Substitutions in a minibinder against a bacterial acyltransferase

The target was 1-acyl-sn-glycerol-3-phosphate acyltransferase from Alphaproteobacteria.

Target sequence: MPGLRATAILATFLIMTLASIPWQASAVRFKLRRRKTFPNRFHKLLCRLFGIRIAVIGTPIQDRGVLMVANHASYLDILIMSATARVSFIGRRDVSTWPLFGTLTRLQETVYVDREKRARTAEARDIIRDRLRDGDALVLFPEGTSTDGNRVLAFKSALMGATEAEVETAADGRSQYVPVQPVSISYVGIHGMPMGREDRPLYAWYGDMELLPHLWEMLKAGPLDVVVEYHPPITVDGVGGRKKISALAETTIRNGLKRGLAGGRPGESRTASAAATVESAA

Starting binder sequence: GIIKDLFKLQSLFFKYIMSDDDDDKYLDKFMKEFEKFMKKNGDDDDEKNFLRFLVIIFLIFTFMALQ

Predicted starting complex, target first:
């Protein structure tokens, strides 16, 4: 019974898509391909359809090149960051070959790096700098791997070299360093319940058919509550060097994660602004 | 029918994607119509999740075709 109905829906949607191709002509596709809002809007819809409820604290920088530095707790971080800001990613090259995810990340204009060949880190930094000079927002996950979502691992110093990018020429002709925006991503609830450490699924994405079963299980798991905190931007010259900006970003992100995990409650996923969450005196 | 409902969902998807507005009104309209679609065509939570899964897959396919 579901198989026949599913086949009919599939066939109908495919026919509708093919019938609409002529008016989707290359001019429309060219406009959509060049618009940075297209992936953001698509991922907003995608999160709504998956039942991912996102509370945002702070404001993502969207009007100039920015290096966003975030903890990495799940493959869903890509969807969540894409839904809350117009961003591209700095990601592993092997992700580019995964079904669906590889295509989605390519459409996000992801900068792919080979983390196993450290000699190519300087080349990746140059590509990243050029993208930042073009005004792009790039998300870096400097831990080099995903975690269990409860901690922040030490940042890879080679990747943090991107914080030294000079991206803007001031009116007087001087270059300015890229703003670095720390971002904390906290997975705080599932099914309206606080998310425990053992509740967080740790899936290895192999770029094979396991993607669809994982998506199905996520839909069945019900609403996922996430807090994304965009911290005030910092600059390498403002904090006194790459080592200091790396330490400050790591501490800022870790403190934001601790606040998100401490404050996330089922049914209380309405505004999680810092001011509102600190009012304990009343 | 189903065909009319799917055309309406597709139309709202394109309006949302092509919109210059930041107020998410077409997103909200899409979600309202999608909830109606699930209630109309899904008898229980498993069928509703299956319909949701199918719509997600088709929207991803449509997004990929626009590249």
């Amino acid at each position: 019974m579901p198989g026949l109905r599913a086949t009919a829906i599939l066939a109908t949607f495919l026919i509708m898509t093919l019938a609409s191709i002529p008016w989707q002509a290359s001019a429309v596709r060219f406009k959509l391909r060049r618009r940075k809002t297209f992936p953001n809007r698509f991922h907003k819809l995608l999160c709504r359809l998956f039942g991912i409820r996102i509370a945002v604290i702070g404001t993502p920088i969207q009007d100039r090149g920015v290096l966003m530095v975030a903890n990495h707790a799940s493959y869903l971080d890509i969807l969540i960051m894409s839904a809350t800001a117009r961003v591209s990613f700095i990601g592993r090259r092997d992700v580019s070959t995964w079904p669906l995810f590889g295509t989605l990340t390519r459409l996000q204009e992801t900068v792919y790096v080979d983390r196993e060949k450290r000699a190519r880190t300087a080349e990746a930094r140059d590509i990243i700098r050029d993208r930042l000079r073009d005004g792009d927002a790039l998300v870096l996950f400097p831990e080099g791997t995903s975690t269990d979502g409860n901690r922040v691992l030490a940042f890879k110093s080679a990747l943090m070299g991107a914080t030294e990018a000079e991206v803007e020429t001031a009116a007087d002709g001087r270059s300015q360093y890229v703003p670095v925006q720390p971002v904390s991503i906290s997975y705080v609830g599932i099914h309206g319940m606080p998310m425990g450490r053992e509740d967080r699924p740790l899936y290895a994405w192999y770029g094979d058919m396991e993607l669809l079963p994982h998506l199905w299980e996520m839909l069945k798991a019900g609403p996922l509550d996430v807090v994304v905190e965009y911290h005030p931007p910092i600059t390498v010259d403002g904090v006194g060097g790459r080592k200091k900006i790396s330490a400050l970003a790591e501490t800022t992100i870790r403190n934001g994660l601790k606040r998100g995990l401490a404050g996330g409650r089922p049914g209380e996923s309405r505004t999680a602004s810092a001011a509102a969450t600190v009012e304990s005196a009343a | 029918g189903i065909i009319k409902d799917l055309f309406k969902l597709q139309s709202l998807f394109f309006k949302y994607i092509m919109s210059d507005d930041d107020d998410d009104k077409y997103l909200d309209k899409f979600m309202k119509e999608f909830e109606k679609f699930m209630k109309k065509n899904g008898d229980d939570d498993d069928e509703k999740n299956f319909l949701r899964f199918l719509v997600i897959i088709f929207l991803i396919f449509t997004f990929m075709a626009l590249q």

All structures and binding effects described here were computed, and none was measured in an experiment.

The first step was F37A, in the binder's second helix, where the phenylalanine made no consistent contact with the target. The substitution was computed to be strongly unfavorable, and the starting design remained the current lead. A37 made no consistent contact either, but the binder now adopted a different pose. Lost contacts at this position cannot explain the result. The ring may have supported the binder's own fold, in which case a methyl group would leave too little bulk to hold the helices in place.

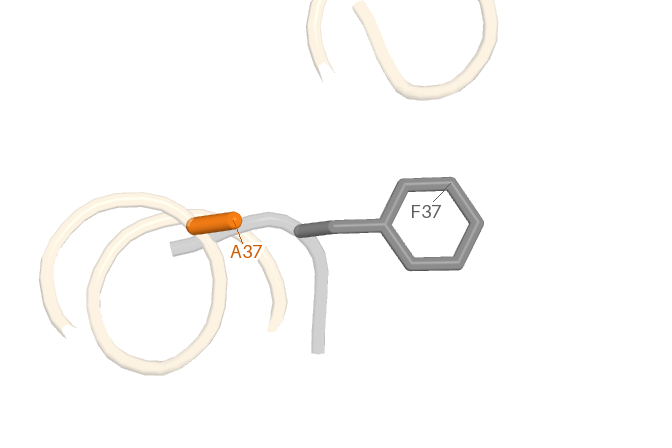
The binder's F37A substitution, with the old side chain in gray and the new one in orange; target residues, blue in these close-ups, are too distant to appear here. The close-ups each come from a single predicted structure, whose polar contacts are dashed; the text goes by what most predictions agree on, which may be fewer bonds.

The next step combined D24E+R52Y. D24, in the loop after the binder's first helix, had no regular partner on the target. R52, in the third helix, hydrogen-bonded to the backbone of target L49 and lay against target L49 and L219. The pair was predicted to be highly deleterious and was dropped. The longer E24 formed a salt bridge with target R48, and Y52 kept the arginine's contacts. Elsewhere, however, binder Q10 and L66 left target M16 and Q24, respectively, and binder N41 lost its backbone hydrogen bond to target R5. The interface seemed to have loosened at scattered points, though this step alone could not say which substitution was responsible.

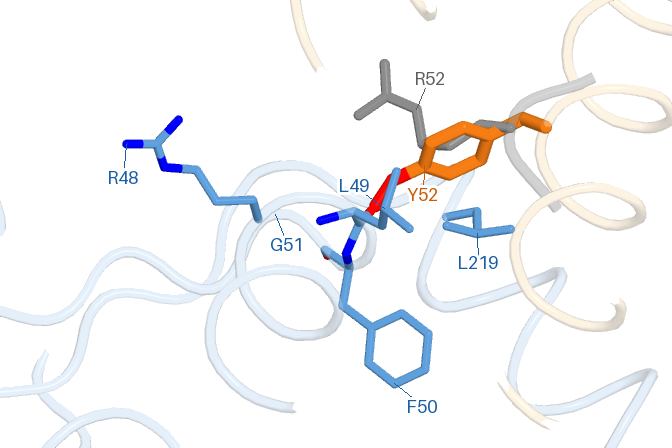
R52Y in the binder, with target R48, L49, F50, G51 and L219.

F53R changed a third-helix residue that rested against target W216 and L219. This was computed to be unfavorable, so the current lead stood. R53 found no lasting contact, and the binder shifted to another pose. Tryptophan and leucine offer a largely nonpolar surface, which probably suited a phenyl ring better than a charged group that is costly to take out of water.

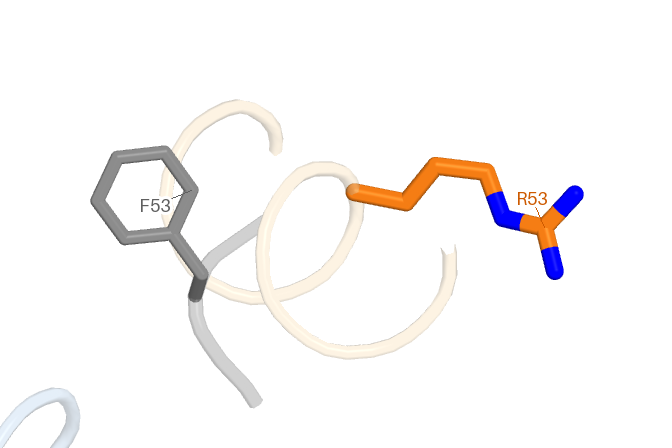
Close-up of the binder's F53R substitution, with no target residue near enough to draw.

In the first helix, F7H replaced a ring that leaned on target M16. The prediction was essentially neutral, and the substitution was not carried forward. H7 still touched M16, and binder E47 picked up a contact with target P2. A smaller, more polar ring could apparently do much the same job against the methionine.

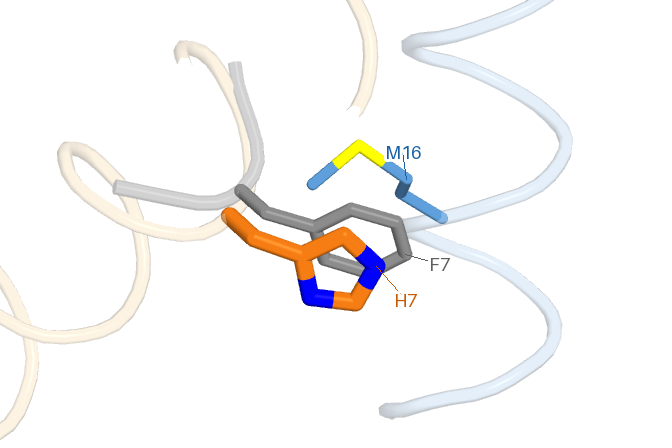
F7H in the binder, beside target M16.

R52Y was then made alone, again replacing the arginine that touched target L49 and L219 and hydrogen-bonded to the L49 backbone. It was computed to be very unfavorable and was discarded. Y52 retained those interactions, but binder F30 lost target L49 and binder F53 lost target L219. The tyrosine was thus enough to cause a large predicted loss without D24E. One reading is that a broad, rigid ring disturbed the neighbors sharing those leucines, whereas arginine could thread between them and still present its polar tip to the backbone.

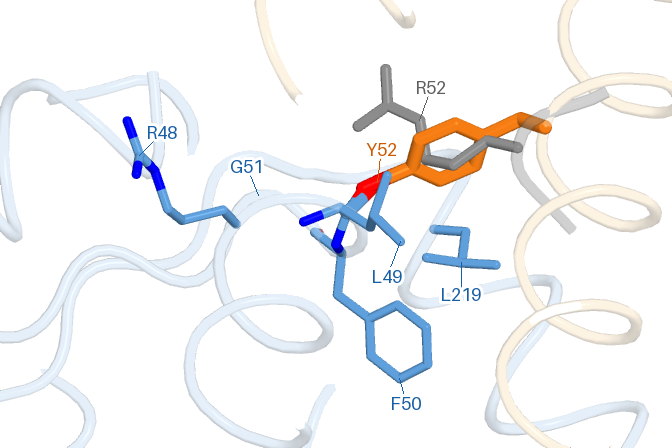
The single binder substitution R52Y, among target R48, L49, F50, G51 and L219.

F37H returned to the second-helix phenylalanine that had no regular target contact. The predicted effect was deleterious, though less so than with alanine, and the current lead was unchanged. H37 also stayed clear of the target, and the pose again changed. Both results fit a structural role within the binder, with histidine supplying some of the bulk of phenylalanine but little of its hydrophobic character.

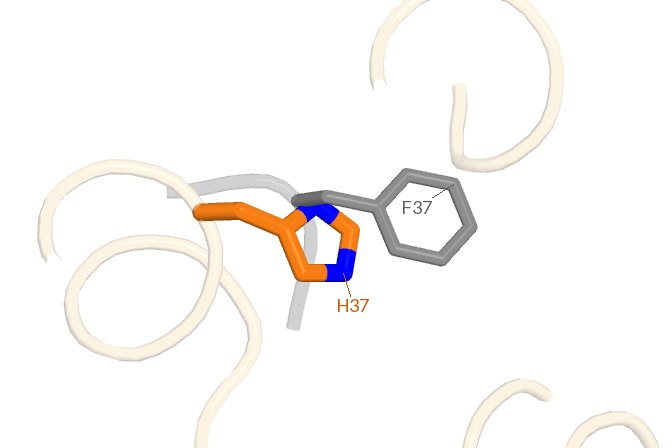
Close-up of F37H in the binder, with no target residue within drawing range.

I3V+R52K paired two conservative substitutions. I3, near the start of the first helix, only grazed target T12, while R52 held its place against target L49 and L219, hydrogen-bonded to the former's backbone. Together they were predicted to be severely deleterious, and neither was kept. The variant could not be placed on the target with confidence, so its contacts could not be interpreted. Keeping a positive charge at position 52 was not sufficient in this combination. Arginine's flat guanidinium group, with its several hydrogen-bond donors, may matter, but I3V could also have contributed.

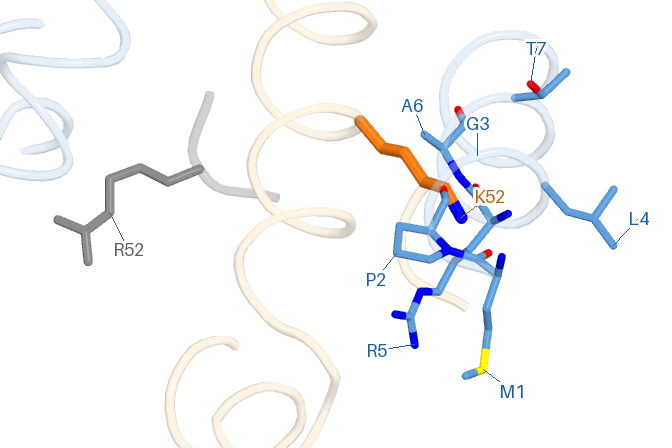
R52K in the binder, shown in a superposition with target residues M1 through T7.

The following step was F7Q+T62H. Binder F7 contacted target M16, and T62, late in the third helix, brushed target T17. The combination was computed to be unfavorable and was set aside. The binder took a different pose in which neither new residue held a target contact. Since histidine had been tolerated at position 7, that site may need a ring more than it needs phenylalanine itself. Alternatively, the larger residue at 62 may have fitted poorly, and the pair did not distinguish these possibilities.

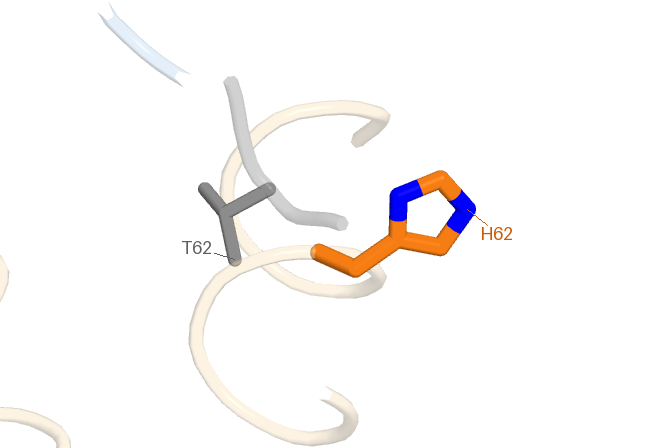
Close-up of the binder's T62H substitution, with no target residue close enough to show.

F63Q+L66H altered the end of the third helix. Binder F63 sat among target F38, F42, L104 and L107, and binder L66 touched target Q24. A large deleterious effect was predicted, leaving the current lead in place. Neither Q63 nor H66 kept a steady hold on the target, and the pose changed. Taking an aromatic ring out of a cluster of phenylalanines and leucines is a plausible cause, as glutamine would fill that nonpolar space poorly, although its effect was not separated from that of L66H.

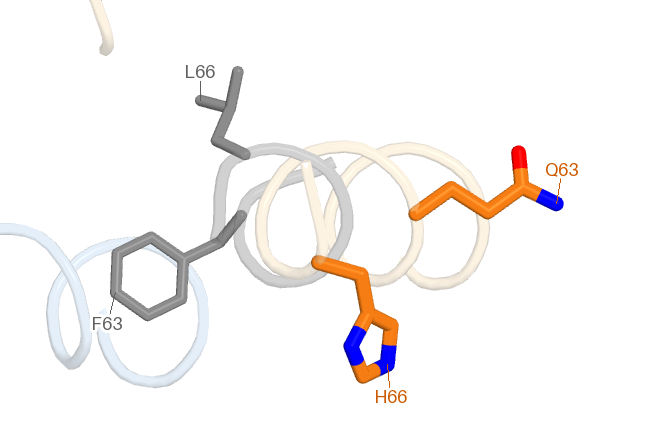
F63Q+L66H in the binder, with no target residue in range.

F58H changed the middle of the third helix, where the phenylalanine lay against target F13. This substitution was predicted to be beneficial, and the variant became the current lead. H58 preserved the contact with F13 and also reached target T17, forming a hydrogen bond to it, while binder L59 lost its contact with target L45. Histidine likely suited this mixed patch because it offered a flat face to the phenylalanine and a ring nitrogen to the threonine.

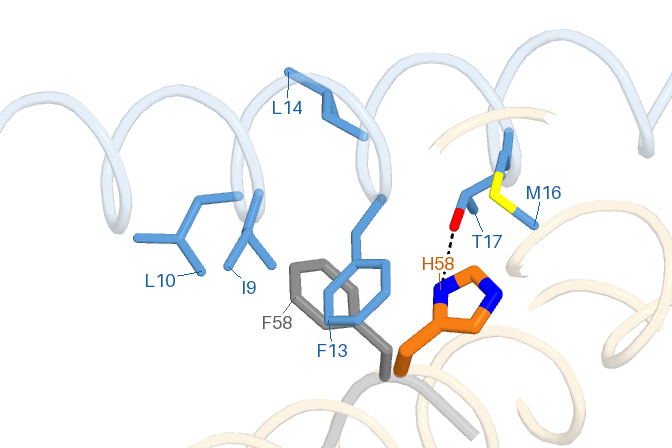
F58H in the binder, with target F13 and T17 and the nearby I9, L10, L14 and M16.

On that background came E47V+F50L, at the start of the third helix. Binder E47 formed a salt bridge with target R5, and binder F50 now touched target M1 and A6. The pair was computed to be markedly unfavorable and was not retained. V47 had no regular target contact, and L50 touched target A6 and W216 but not M1. Binder V55 gained target F13, whereas binder I2 and I60 lost target I9 and F42, respectively. Removing the charge pair and shrinking the ring could each have weakened the modelled grip on the target's N-terminus.

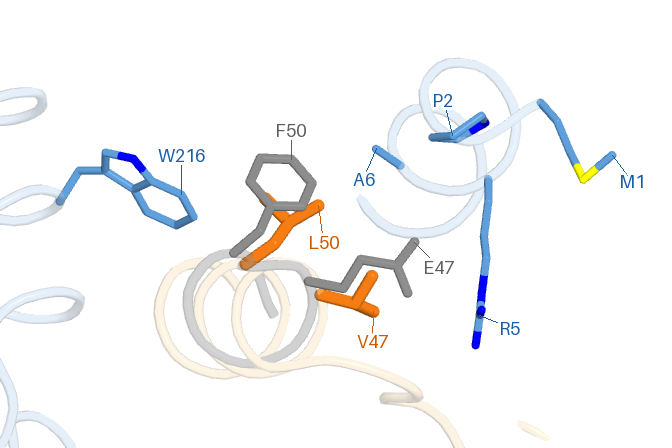
The binder's E47V+F50L substitutions, with target M1, P2, R5, A6 and W216.

L54Y replaced a third-helix leucine that nestled against target L10. The prediction was strongly deleterious, so the F58H design remained the current lead. Y54 made no persistent contact, and farther along the helix binder I60 lost target L100. The site probably favored a compact aliphatic side chain, with too little room for a long ring carrying a hydroxyl.

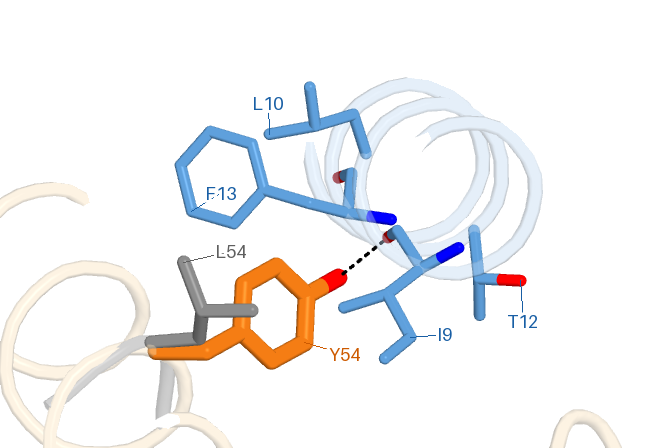
L54Y in the binder, near target I9, L10, T12 and F13.

L51H+I57P also fell in the third helix. Binder L51 made only a glancing contact with target I9, and binder I57 had no consistent one. This step was computed to be highly unfavorable, and both substitutions were dropped. In the altered pose, H51 had no regular partner and P57 just reached target I15. Proline lacks the amide hydrogen that a helix needs, so it may have distorted the helix bearing much of the interface, though the histidine could share the blame.

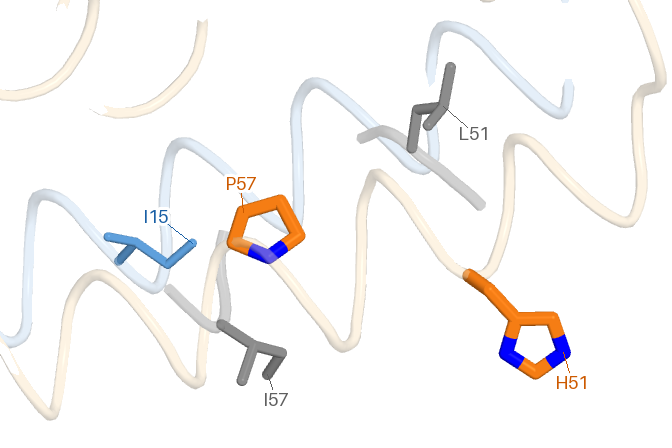
L51H+I57P in the binder, with target I15.

N49G+H58Y changed binder N49, which rested on target W216, and binder H58, which touched target F13 and hydrogen-bonded to target T17. The two were predicted to be very deleterious, and the current lead held. The binder was repositioned, with G49 making no steady contact and Y58 lying against target I15. Glycine removes the side chain and tends to destabilize helices, while tyrosine places its polar group much farther out than histidine does. Either could have upset the fit.

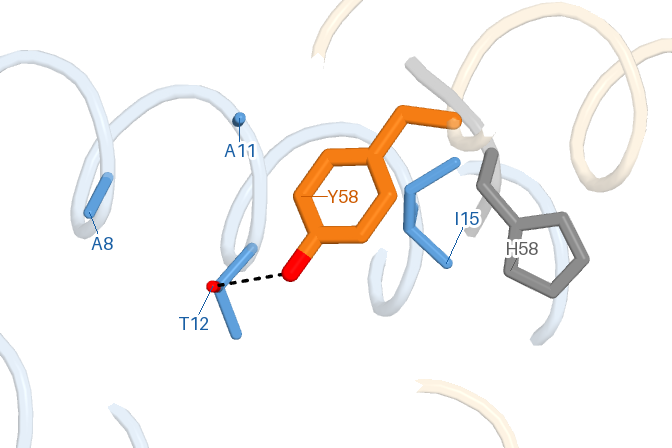
H58Y in the binder, with target A8, A11, T12 and I15.

I17M+F63Y changed residues in different helices that shared target partners. I17, in the first helix, touched target F38, R41 and F42, and F63, in the third, touched target F38, F42, L104 and L107. The combination was computed to be favorable and became the current lead. M17 and Y63 kept the same partners as the residues they replaced, so the contacts did not explain the gain. Flexible methionine may have fitted the aromatic surface more closely, and tyrosine preserved the ring that glutamine had lacked, but neither was tested alone.

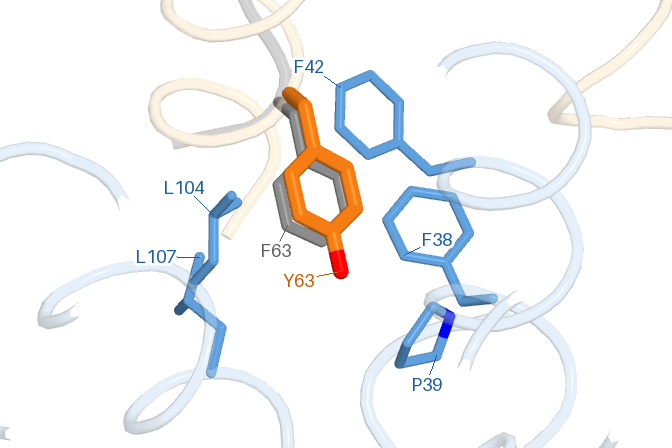
F63Y in the binder, surrounded by target F38, P39, F42, L104 and L107.

The best design overall carried I17M+F58H+F63Y. Its interface was modelled with confidence, and its predicted binding was far more favorable than that of the starting design.

Final binder sequence: GIIKDLFKLQSLFFKYMMSDDDDDKYLDKFMKEFEKFMKKNGDDDDEKNFLRFLVIIHLIFTYMALQ

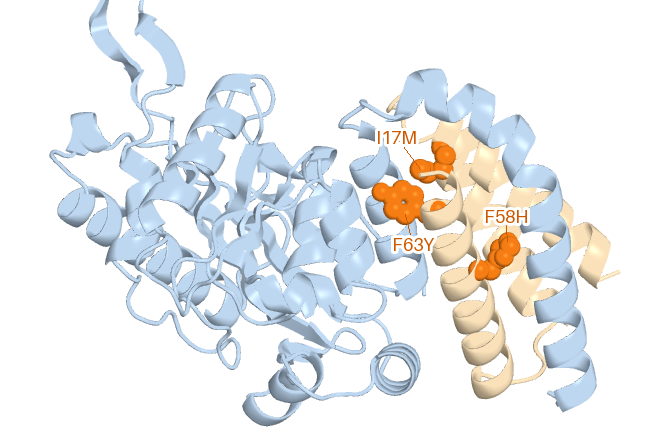
The final complex, with the target in pale blue, the binder in pale orange and the substituted side chains 17, 58 and 63 as orange spheres.

For this target, the predictions favor a largely hydrophobic face with a few well-placed polar groups, much of it on the binder's third helix. They favor phenylalanine at binder position 53 against target W216 and L219, leucine at 54 against target L10, and histidine at 58 to meet both target F13 and T17. Arginine was preferred at 52, by the backbone of target L49. Around target F38 and F42, the best combination was methionine at 17 with tyrosine at 63. Binder F13, L27, F30, M31, F34, I56 and I60 covered the patch of target F42, L45, L46 and L49, and binder D28 paired with target R48, although these positions were never varied. Binder position 7 accepted either phenylalanine or histidine.

The predictions argue against tyrosine at binder positions 52 and 54, arginine at 53, and a smaller or more polar residue at 37, even though that position made no steady target contact. On the weaker evidence of paired substitutions, they also favor keeping E47 and F50, retaining a ring at 63, and leaving proline and glycine out of the third helix.